# Side-chain replacements in a minibinder against a HicB-like antitoxin

The target was a HicB-like antitoxin domain-containing protein from Eubacteriaceae.

Target sequence: MLKIYPAVYHTEDGKIICHFPDLPEVPAFSGEDKESVAEKAKEVLGRYYVKKSQDRETIPDPSNARLMQAEGDDVIEYVYTDIDQYWDNTKAKEIWV

Starting binder sequence: MNNPSMSPKELQELLERVAKEFGSGAAKQVFNNVMLLVKQVPGDADIVAAAIVRDRTRELRSEKAAN

A model of the two together, with the target as the first chain:
């Protein structure tokens, strides 16, 4: 199941910082370059979505990136991932309890 | 005011490019992914389709090289 959310990237002290404006509960995360941070963003999104779904909590709808306004050096790009790959990790954790 | 939804013609041209380079099966996969994702962000179909095609093209070129 594919899910998509816009992500915002900016540079701070030589690091790339990423956050999801629609998902305020997800802490911002960082990396040394845009490509590694973008790849991490797929995992962050997928794990968040699975956890919220399993907890039966409300998940905000994605915003349209075109309607967002980039400030300063911000870069806005969609992150999409297949969340089905993250269900297996959640089932493994359930086995422990 | 920008109102950039991808037209049916623009999507068809994009998919024809994918089909010519990687075959009709690859183009069908791209189309299915586009249809699944644009429902979640209506009005940004062109940005979403471009992102999917870029990622899928890179993966397919890598698979083609690996046999």
């Amino acid at each position: 199941m594919l899910k998509i959310y816009p992500a915002v990237y900016h540079t701070e002290d030589g690091k790339i910082i990423c956050h999801f404006p629609d998902l305020p509960e997800v802490p911002a995360f960082s990396g040394e370059d845009k490509e590694s941070v973008a790849e991490k963003a797929k995992e962050v999104l997928g794990r968040y979505y699975v956890k919220k779904s399993q907890d039966r909590e409300t998940i905000p709808d994605p915003s349209n990136a075109r309607l967002m306004q980039a400030e300063g050096d911000d870069v806005i790009e969609y992150v999409y991932t297949d969340i089905d790959q993250y269900w297996d990790n959640t089932k493994a954790k359930e086995i422990w309890v | 005011m920008n109102n950039p939804s991808m037209s049916p013609k623009e999507l068809q041209e994009l998919l024809e490019r994918v089909a010519k380079e990687f075959g009709s099966g690859a183009a069908k996969q791209v189309f299915n992914n586009v249809m699944l994702l644009v429902k979640q962000v209506p009005g940004d179909a062109d940005i979403v389709a471009a992102a999917i095609v870029r990622d899928r093209t890179r993966e397919l070129r890598s698979e083609k090289a690996a046999n």

All structures and effects on binding described here were computed by a predictive model, and none was measured.

## Helix 2 and the loop that follows it

The first variant combined L37A and D44L. In binder helix 2, L37 had rested against target L2, K3, I4 and Y80. In the following loop, D44 had touched target N64 and Y78, hydrogen-bonded to Y78 and the backbone of A65 and R66, and formed a salt bridge with R66. The variant was predicted to perform worse than the parent sequence. It could not be placed reliably on the target, but alanine probably left a cavity, and leucine has no way to make aspartate's polar bonds.

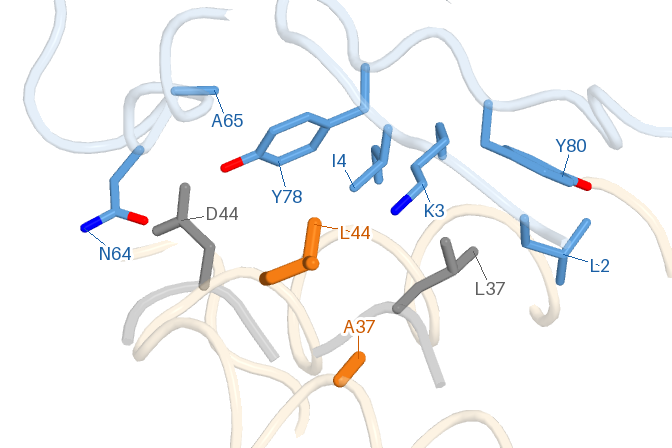
D44L and L37A near target L2, I4, N64, Y78 and Y80, with old side chains gray, new ones orange and target residues blue. These views use one predicted model apiece and draw its polar contacts as dashes; some don't hold up in repeat predictions, and the text doesn't count them.

D44L was next paired with V41Y, at a loop valine that had nestled against target I4, P62 and Y78. In the prediction, the pair appeared to compromise binding. No dependable pose emerged; tyrosine may have crowded the valine's site, on top of the loss of the aspartate.

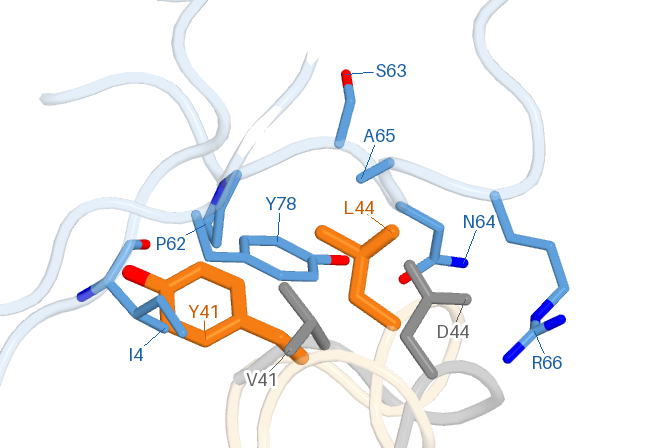
D44L and V41Y on the parent's pose, beside target I4, P62, N64, R66 and Y78.

Another variant joined D44L to N33S, shortening a helix 2 residue that had leaned on target L2. This binder was expected to grip far more loosely than the parent sequence. Its placement was uncertain, and although the recurring D44L was the natural suspect, serine may also have cost the contact with target L2.

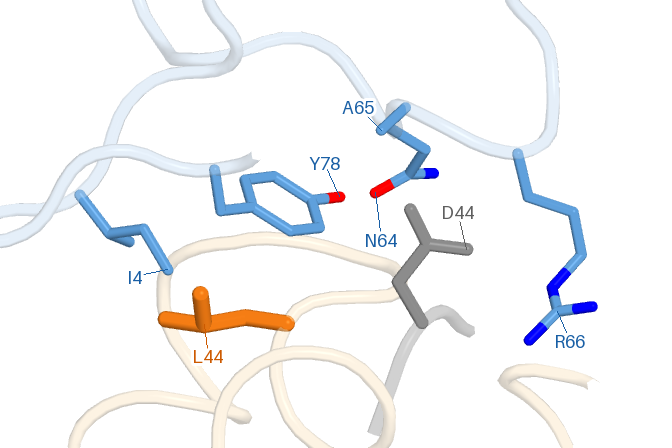
D44L on the parent's pose, among target I4, N64, A65, R66 and Y78.

P42L and D44Y changed the same aspartate along with a loop proline whose backbone had hydrogen-bonded to target N64. When they were introduced, predicted binding declined sharply. The model offered no convincing complex. Proline restricts the backbone, so its removal plausibly loosened the loop, while tyrosine could not supply a negative charge for target R66.

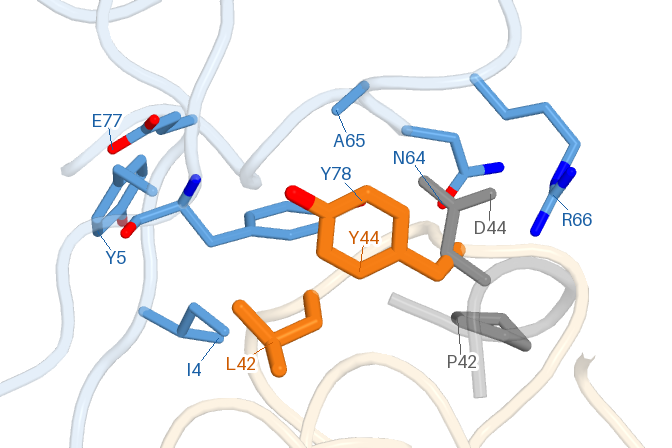
D44Y and P42L on the parent's pose, with target N64, A65, R66 and Y78.

## Helices 2 and 3 and the N-terminal loop

V41L enlarged the valine facing target I4, P62 and Y78, and I52P replaced a helix 3 residue lying against target Y80. For this pair, computed binding got worse. The new contacts could not be read with confidence. Proline would tend to disrupt the helix, though leucine may also have fitted poorly in the loop.

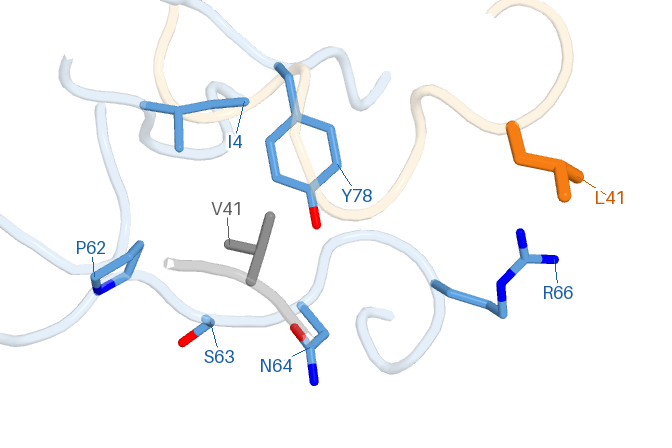
V41L on the parent's pose, near target I4, P62, N64 and Y78.

L37Q altered the leucine seated on target L2, K3, I4 and Y80, while A51M lengthened a helix 3 residue that had only grazed Y80. Against the target, the variant was modelled as performing worse than the parent sequence. Its pose was unresolved. Glutamine may have been too polar for that largely hydrophobic surface, or methionine too large for the space beside it.

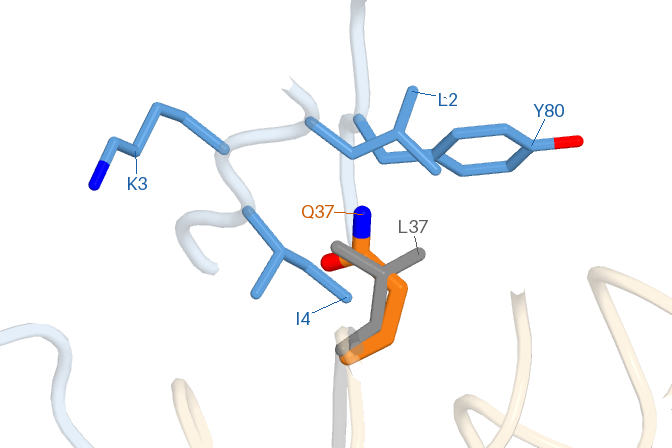
L37Q on the parent's pose, against target L2, K3, I4 and Y80.

P4D changed a proline in the binder's N-terminal loop that had brushed target R66, and came with V41Y at the valine beside target I4, P62 and Y78. Together they appeared to weaken predicted binding. There was no trustworthy geometry to show whether the aspartate reached the arginine. Each variant enlarging binder V41 had lost ground, suggesting a tight site, although each also carried another replacement.

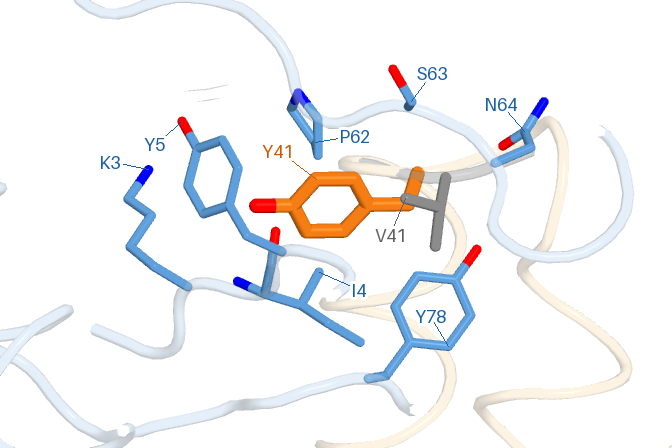
V41Y on the parent's pose, with target I4, P62, N64 and Y78.

P4Y and I52Q revisited the proline near target R66 and the isoleucine on target Y80. With both made, the binder was predicted to hold on more loosely than the parent sequence. No clear binding mode was found. Glutamine, like proline before it, may have been a poor substitute for a branched hydrocarbon against the target's aromatic ring.

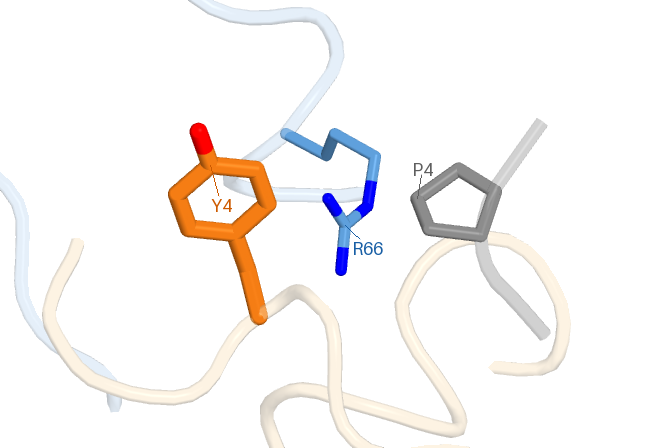
P4Y on the parent's pose, beside target R66.

M1S, at the binder's N-terminus, and S62K, late in helix 3, replaced residues with no persistent target contact. When they entered the parent sequence, modelled binding improved. S1 still made no lasting contact, but K62 formed a salt bridge with target E39. That charge pairing was the likelier cause, and both replacements were carried forward.

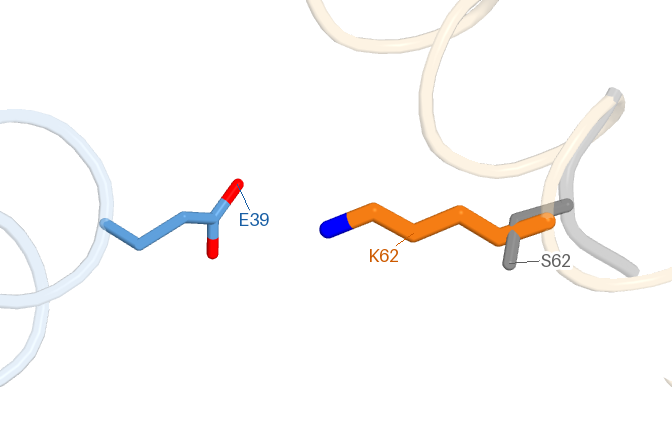
S62K and target E39, with the old binder laid onto the new pose.

S5Y replaced a loop serine that had skimmed target R66. Its companion, D55Y, removed a helix 3 aspartate that had formed a salt bridge with target K42 and had both touched and hydrogen-bonded to target Y80. Here, predicted binding got much worse. The complex was too uncertain to interpret, but exchanging a compact, paired charge for a bulky ring seemed the more damaging step.

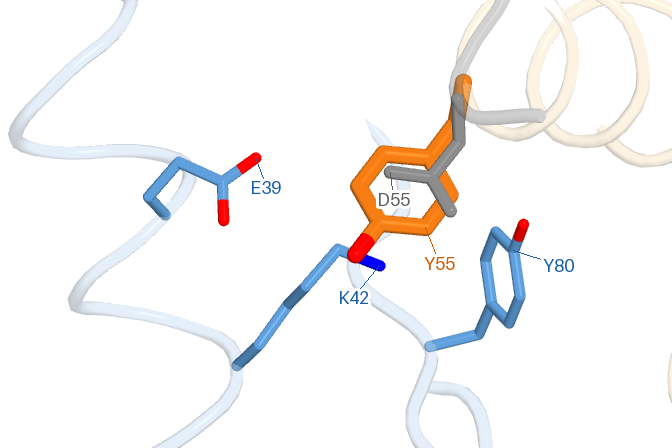
D55Y on the parent's pose, near target E39, K42 and Y80.

## Around the target's first strand and R66

N33F and Q40F put aromatic rings on binder helix 2. N33 had touched target L2, while Q40 had hydrogen-bonded to the L2 backbone and lain along target K3 and I4. The variant was predicted to perform far worse than the parent sequence. It had no well-defined pose. A strand's exposed backbone offers hydrogen bonds that glutamine can satisfy and phenylalanine cannot, which may account for part of the loss.

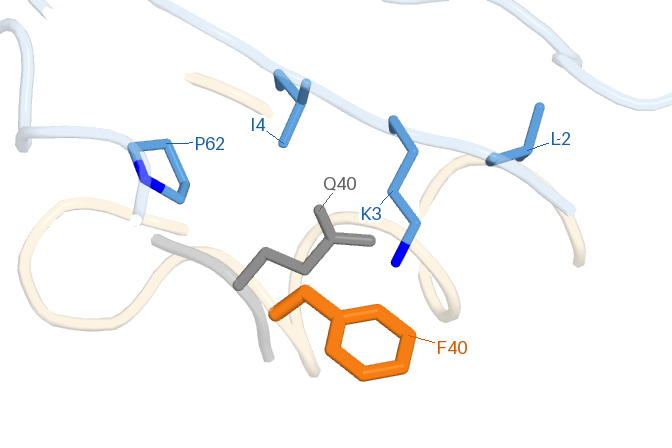
Q40F on the parent's pose, alongside target L2, K3, I4 and P62.

N3L changed an N-terminal loop residue with no stable contact, and L36E changed a helix 2 leucine that had rested on target L2. In the model, the pair appeared to boost binding greatly. Binder L3 settled against target A65 and I76, while E36 kept the contact with L2 and added a hydrogen bond to its backbone. Elsewhere, binder V41 traded target I4 for N64, and binder K62 lost its bridge to target E39. The added hydrophobic contact, the backbone bond or both could explain the gain, and this variant became the parent sequence.

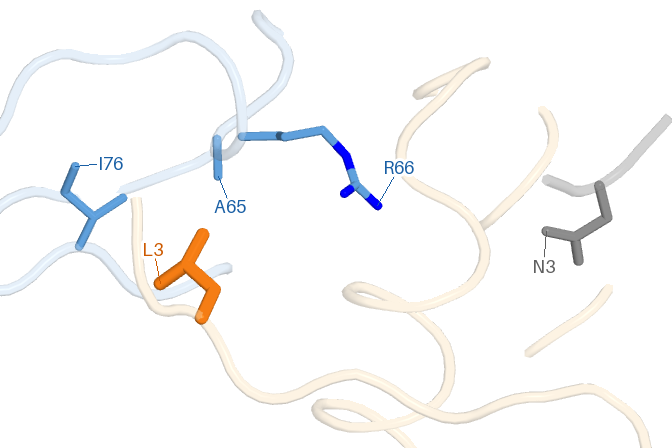
N3L by target A65, R66 and I76, with the old binder laid onto the new pose.

D44L was then combined with I47V. Binder D44 still held its network with target N64, A65, R66 and Y78, and I47, in helix 3, lay against R66 and Y78. Once both were replaced, the expected grip was far looser than that of the parent sequence. The binder took a different pose, in which neither new residue kept hold of the target. This suggested that the original pair had helped set its orientation.

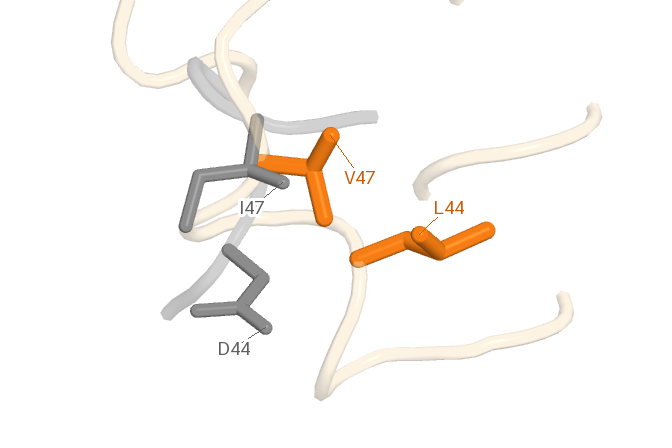
D44L and I47V, with the old binder laid onto the new pose and no target residue near enough to draw.

D44G removed the same aspartate side chain, while V48I enlarged a helix 3 valine that had contacted target I4 and Y78. On their introduction, computed binding declined steeply. The pose again changed, leaving both positions without steady contacts. Leucine, tyrosine and glycine at position 44 had all accompanied losses, pointing to the missing carboxylate more than to side-chain size.

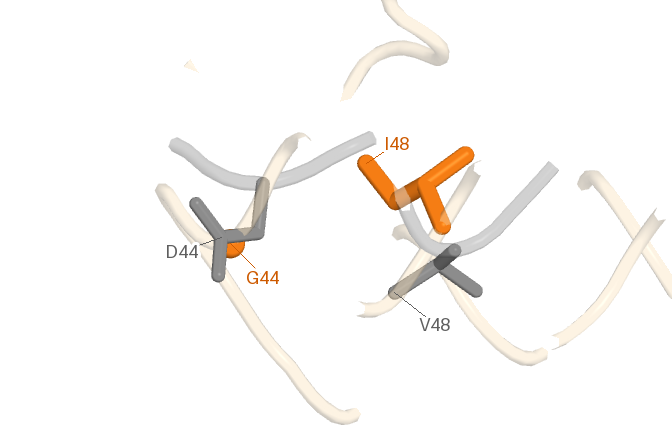
D44G and V48I, with the old binder overlaid on the new pose and no target residue within drawing range.

S1L replaced the binder's terminal serine, which had lightly touched target A65, R66 and M68, and E36M replaced the glutamate bonded to the backbone of target L2. With this combination, predicted binding got far worse. Binder L1 reached target I76 and M36 still lay against L2, but the hydrogen bond was gone. Since neither leucine nor methionine at position 36 could make that bond, it probably mattered, though harm from S1L could not be excluded.

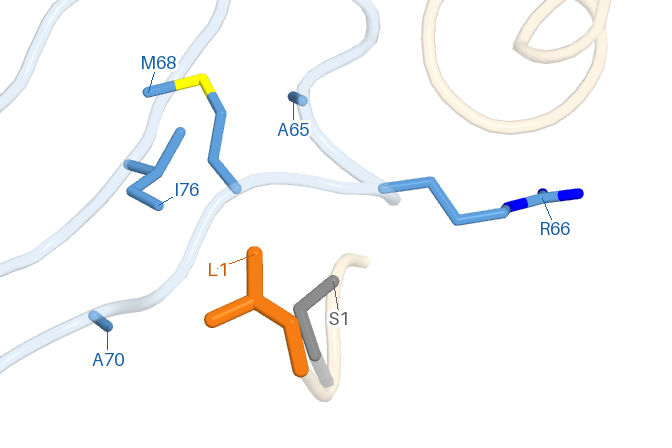
S1L near target A65, R66, M68, A70 and I76.

L3V shortened the leucine on target A65 and I76, and D44G again removed the aspartate bonded to target A65, R66 and Y78. Against the target, this variant performed far worse in the prediction than the parent sequence. In a different pose, binder V3 met target A65, R66 and Y78, while G44 had no consistent partner. The valine's contacts apparently could not make up for the lost polar network.

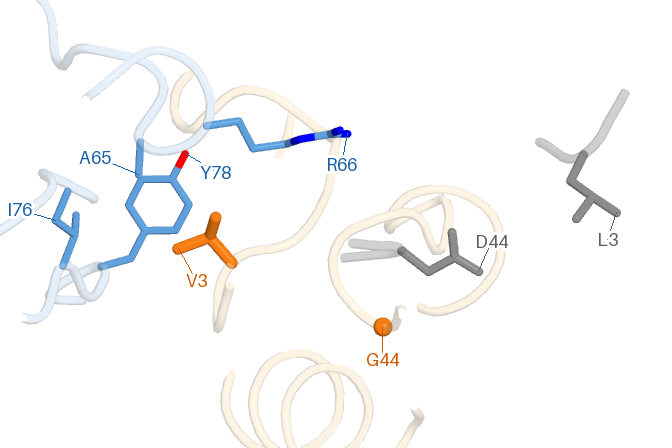
L3V and D44G with target A65, R66, I76 and Y78, the old binder laid onto the new pose.

## The binder's helices and the surface around target Y80

G25D and L37A both fell in helix 2, where G25 had made no regular contact and L37 had covered target L2, K3, I4 and Y80. They appeared to compromise modelled binding severely. The pose shifted, and neither new residue engaged the target steadily. As with the earlier alanine and glutamine at position 37, the likely problem was the loss of a large hydrophobic side chain.

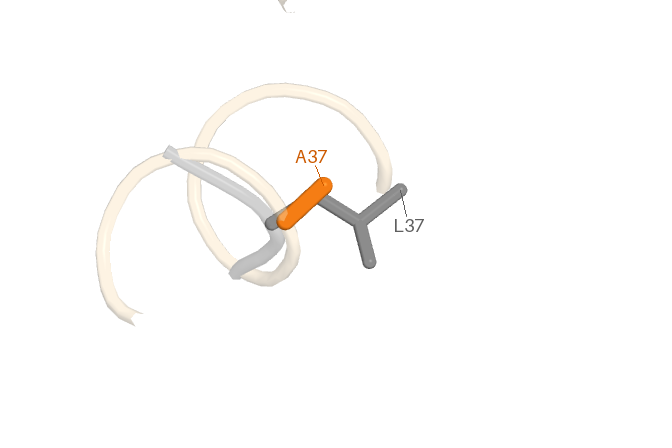
L37A, with the old binder laid onto the new pose and no target residue close enough to show.

L14A changed a helix 1 residue without sustained target contact, and E59Q neutralized a helix 3 glutamate that had sat close to the like charge of target E39. With both made, the binder was predicted to grip more tightly than the parent sequence. Q59 only brushed target E39, K42 and Y80, but binder R58 gained a salt bridge with E39. Relief of charge repulsion was a plausible reason, while the contacts revealed no role for L14A. Both replacements were kept.

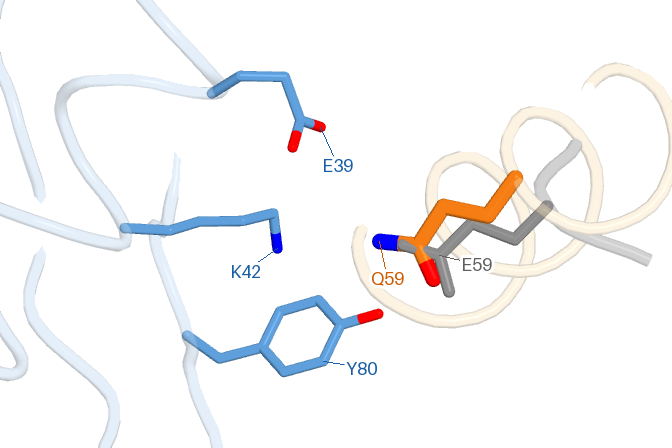
E59Q beside target E39, K42 and Y80.

## The interface as a whole

The highest-ranked design carried M1S, N3L, L14A, L36E, E59Q and S62K. It had a confidently modelled interface and was predicted to bind far better than the start.

Final binder sequence: SNLPSMSPKELQEALERVAKEFGSGAAKQVFNNVMELVKQVPGDADIVAAAIVRDRTRQLRKEKAAN

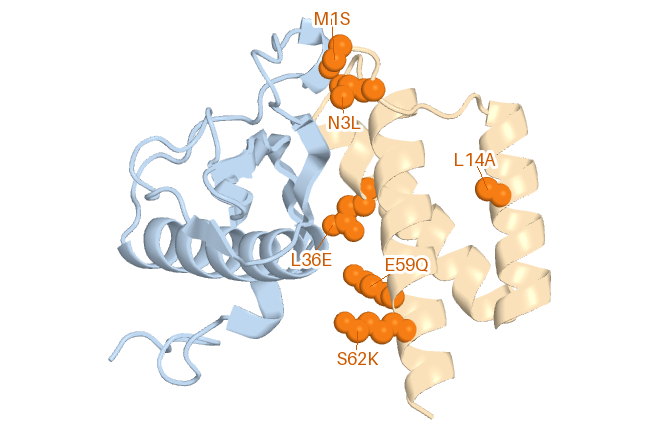
The final complex, with the target pale blue, the binder pale orange and side chains that differ from the start as orange spheres.

Because replacements came in pairs, the preferences at single positions remained inferences. At the centre, the predictions favored aspartate at binder position 44, bonding to target A65, R66 and Y78, and leucine at 37, covering target L2, K3, I4 and Y80. Around these, they favored keeping the binder's aliphatic V41, I47, V48 and I52 against target Y78 and Y80, and P42 in the connecting loop. The exposed backbone of the target's first strand was best served by hydrogen-bonding side chains, binder E36 and Q40, while the patch at target A65 and I76 suited a leucine at binder position 3.

Along helix 3, the predictions favored complementary charge. In the final model, binder D46 paired with target R66, binder R54 with target E77, and binder D55 with target K42, despite also lying near target E39. Binder R58 bridged target E35 and E39, and binder K62 now paired with E35, with neutral glutamine preferred at binder position 59. The predictions disfavored variants that removed the binder's carboxylates at 36, 44 or 55, made 37 small or polar, enlarged 41, put aromatic rings at 33 and 40, or placed proline or glutamine at 52.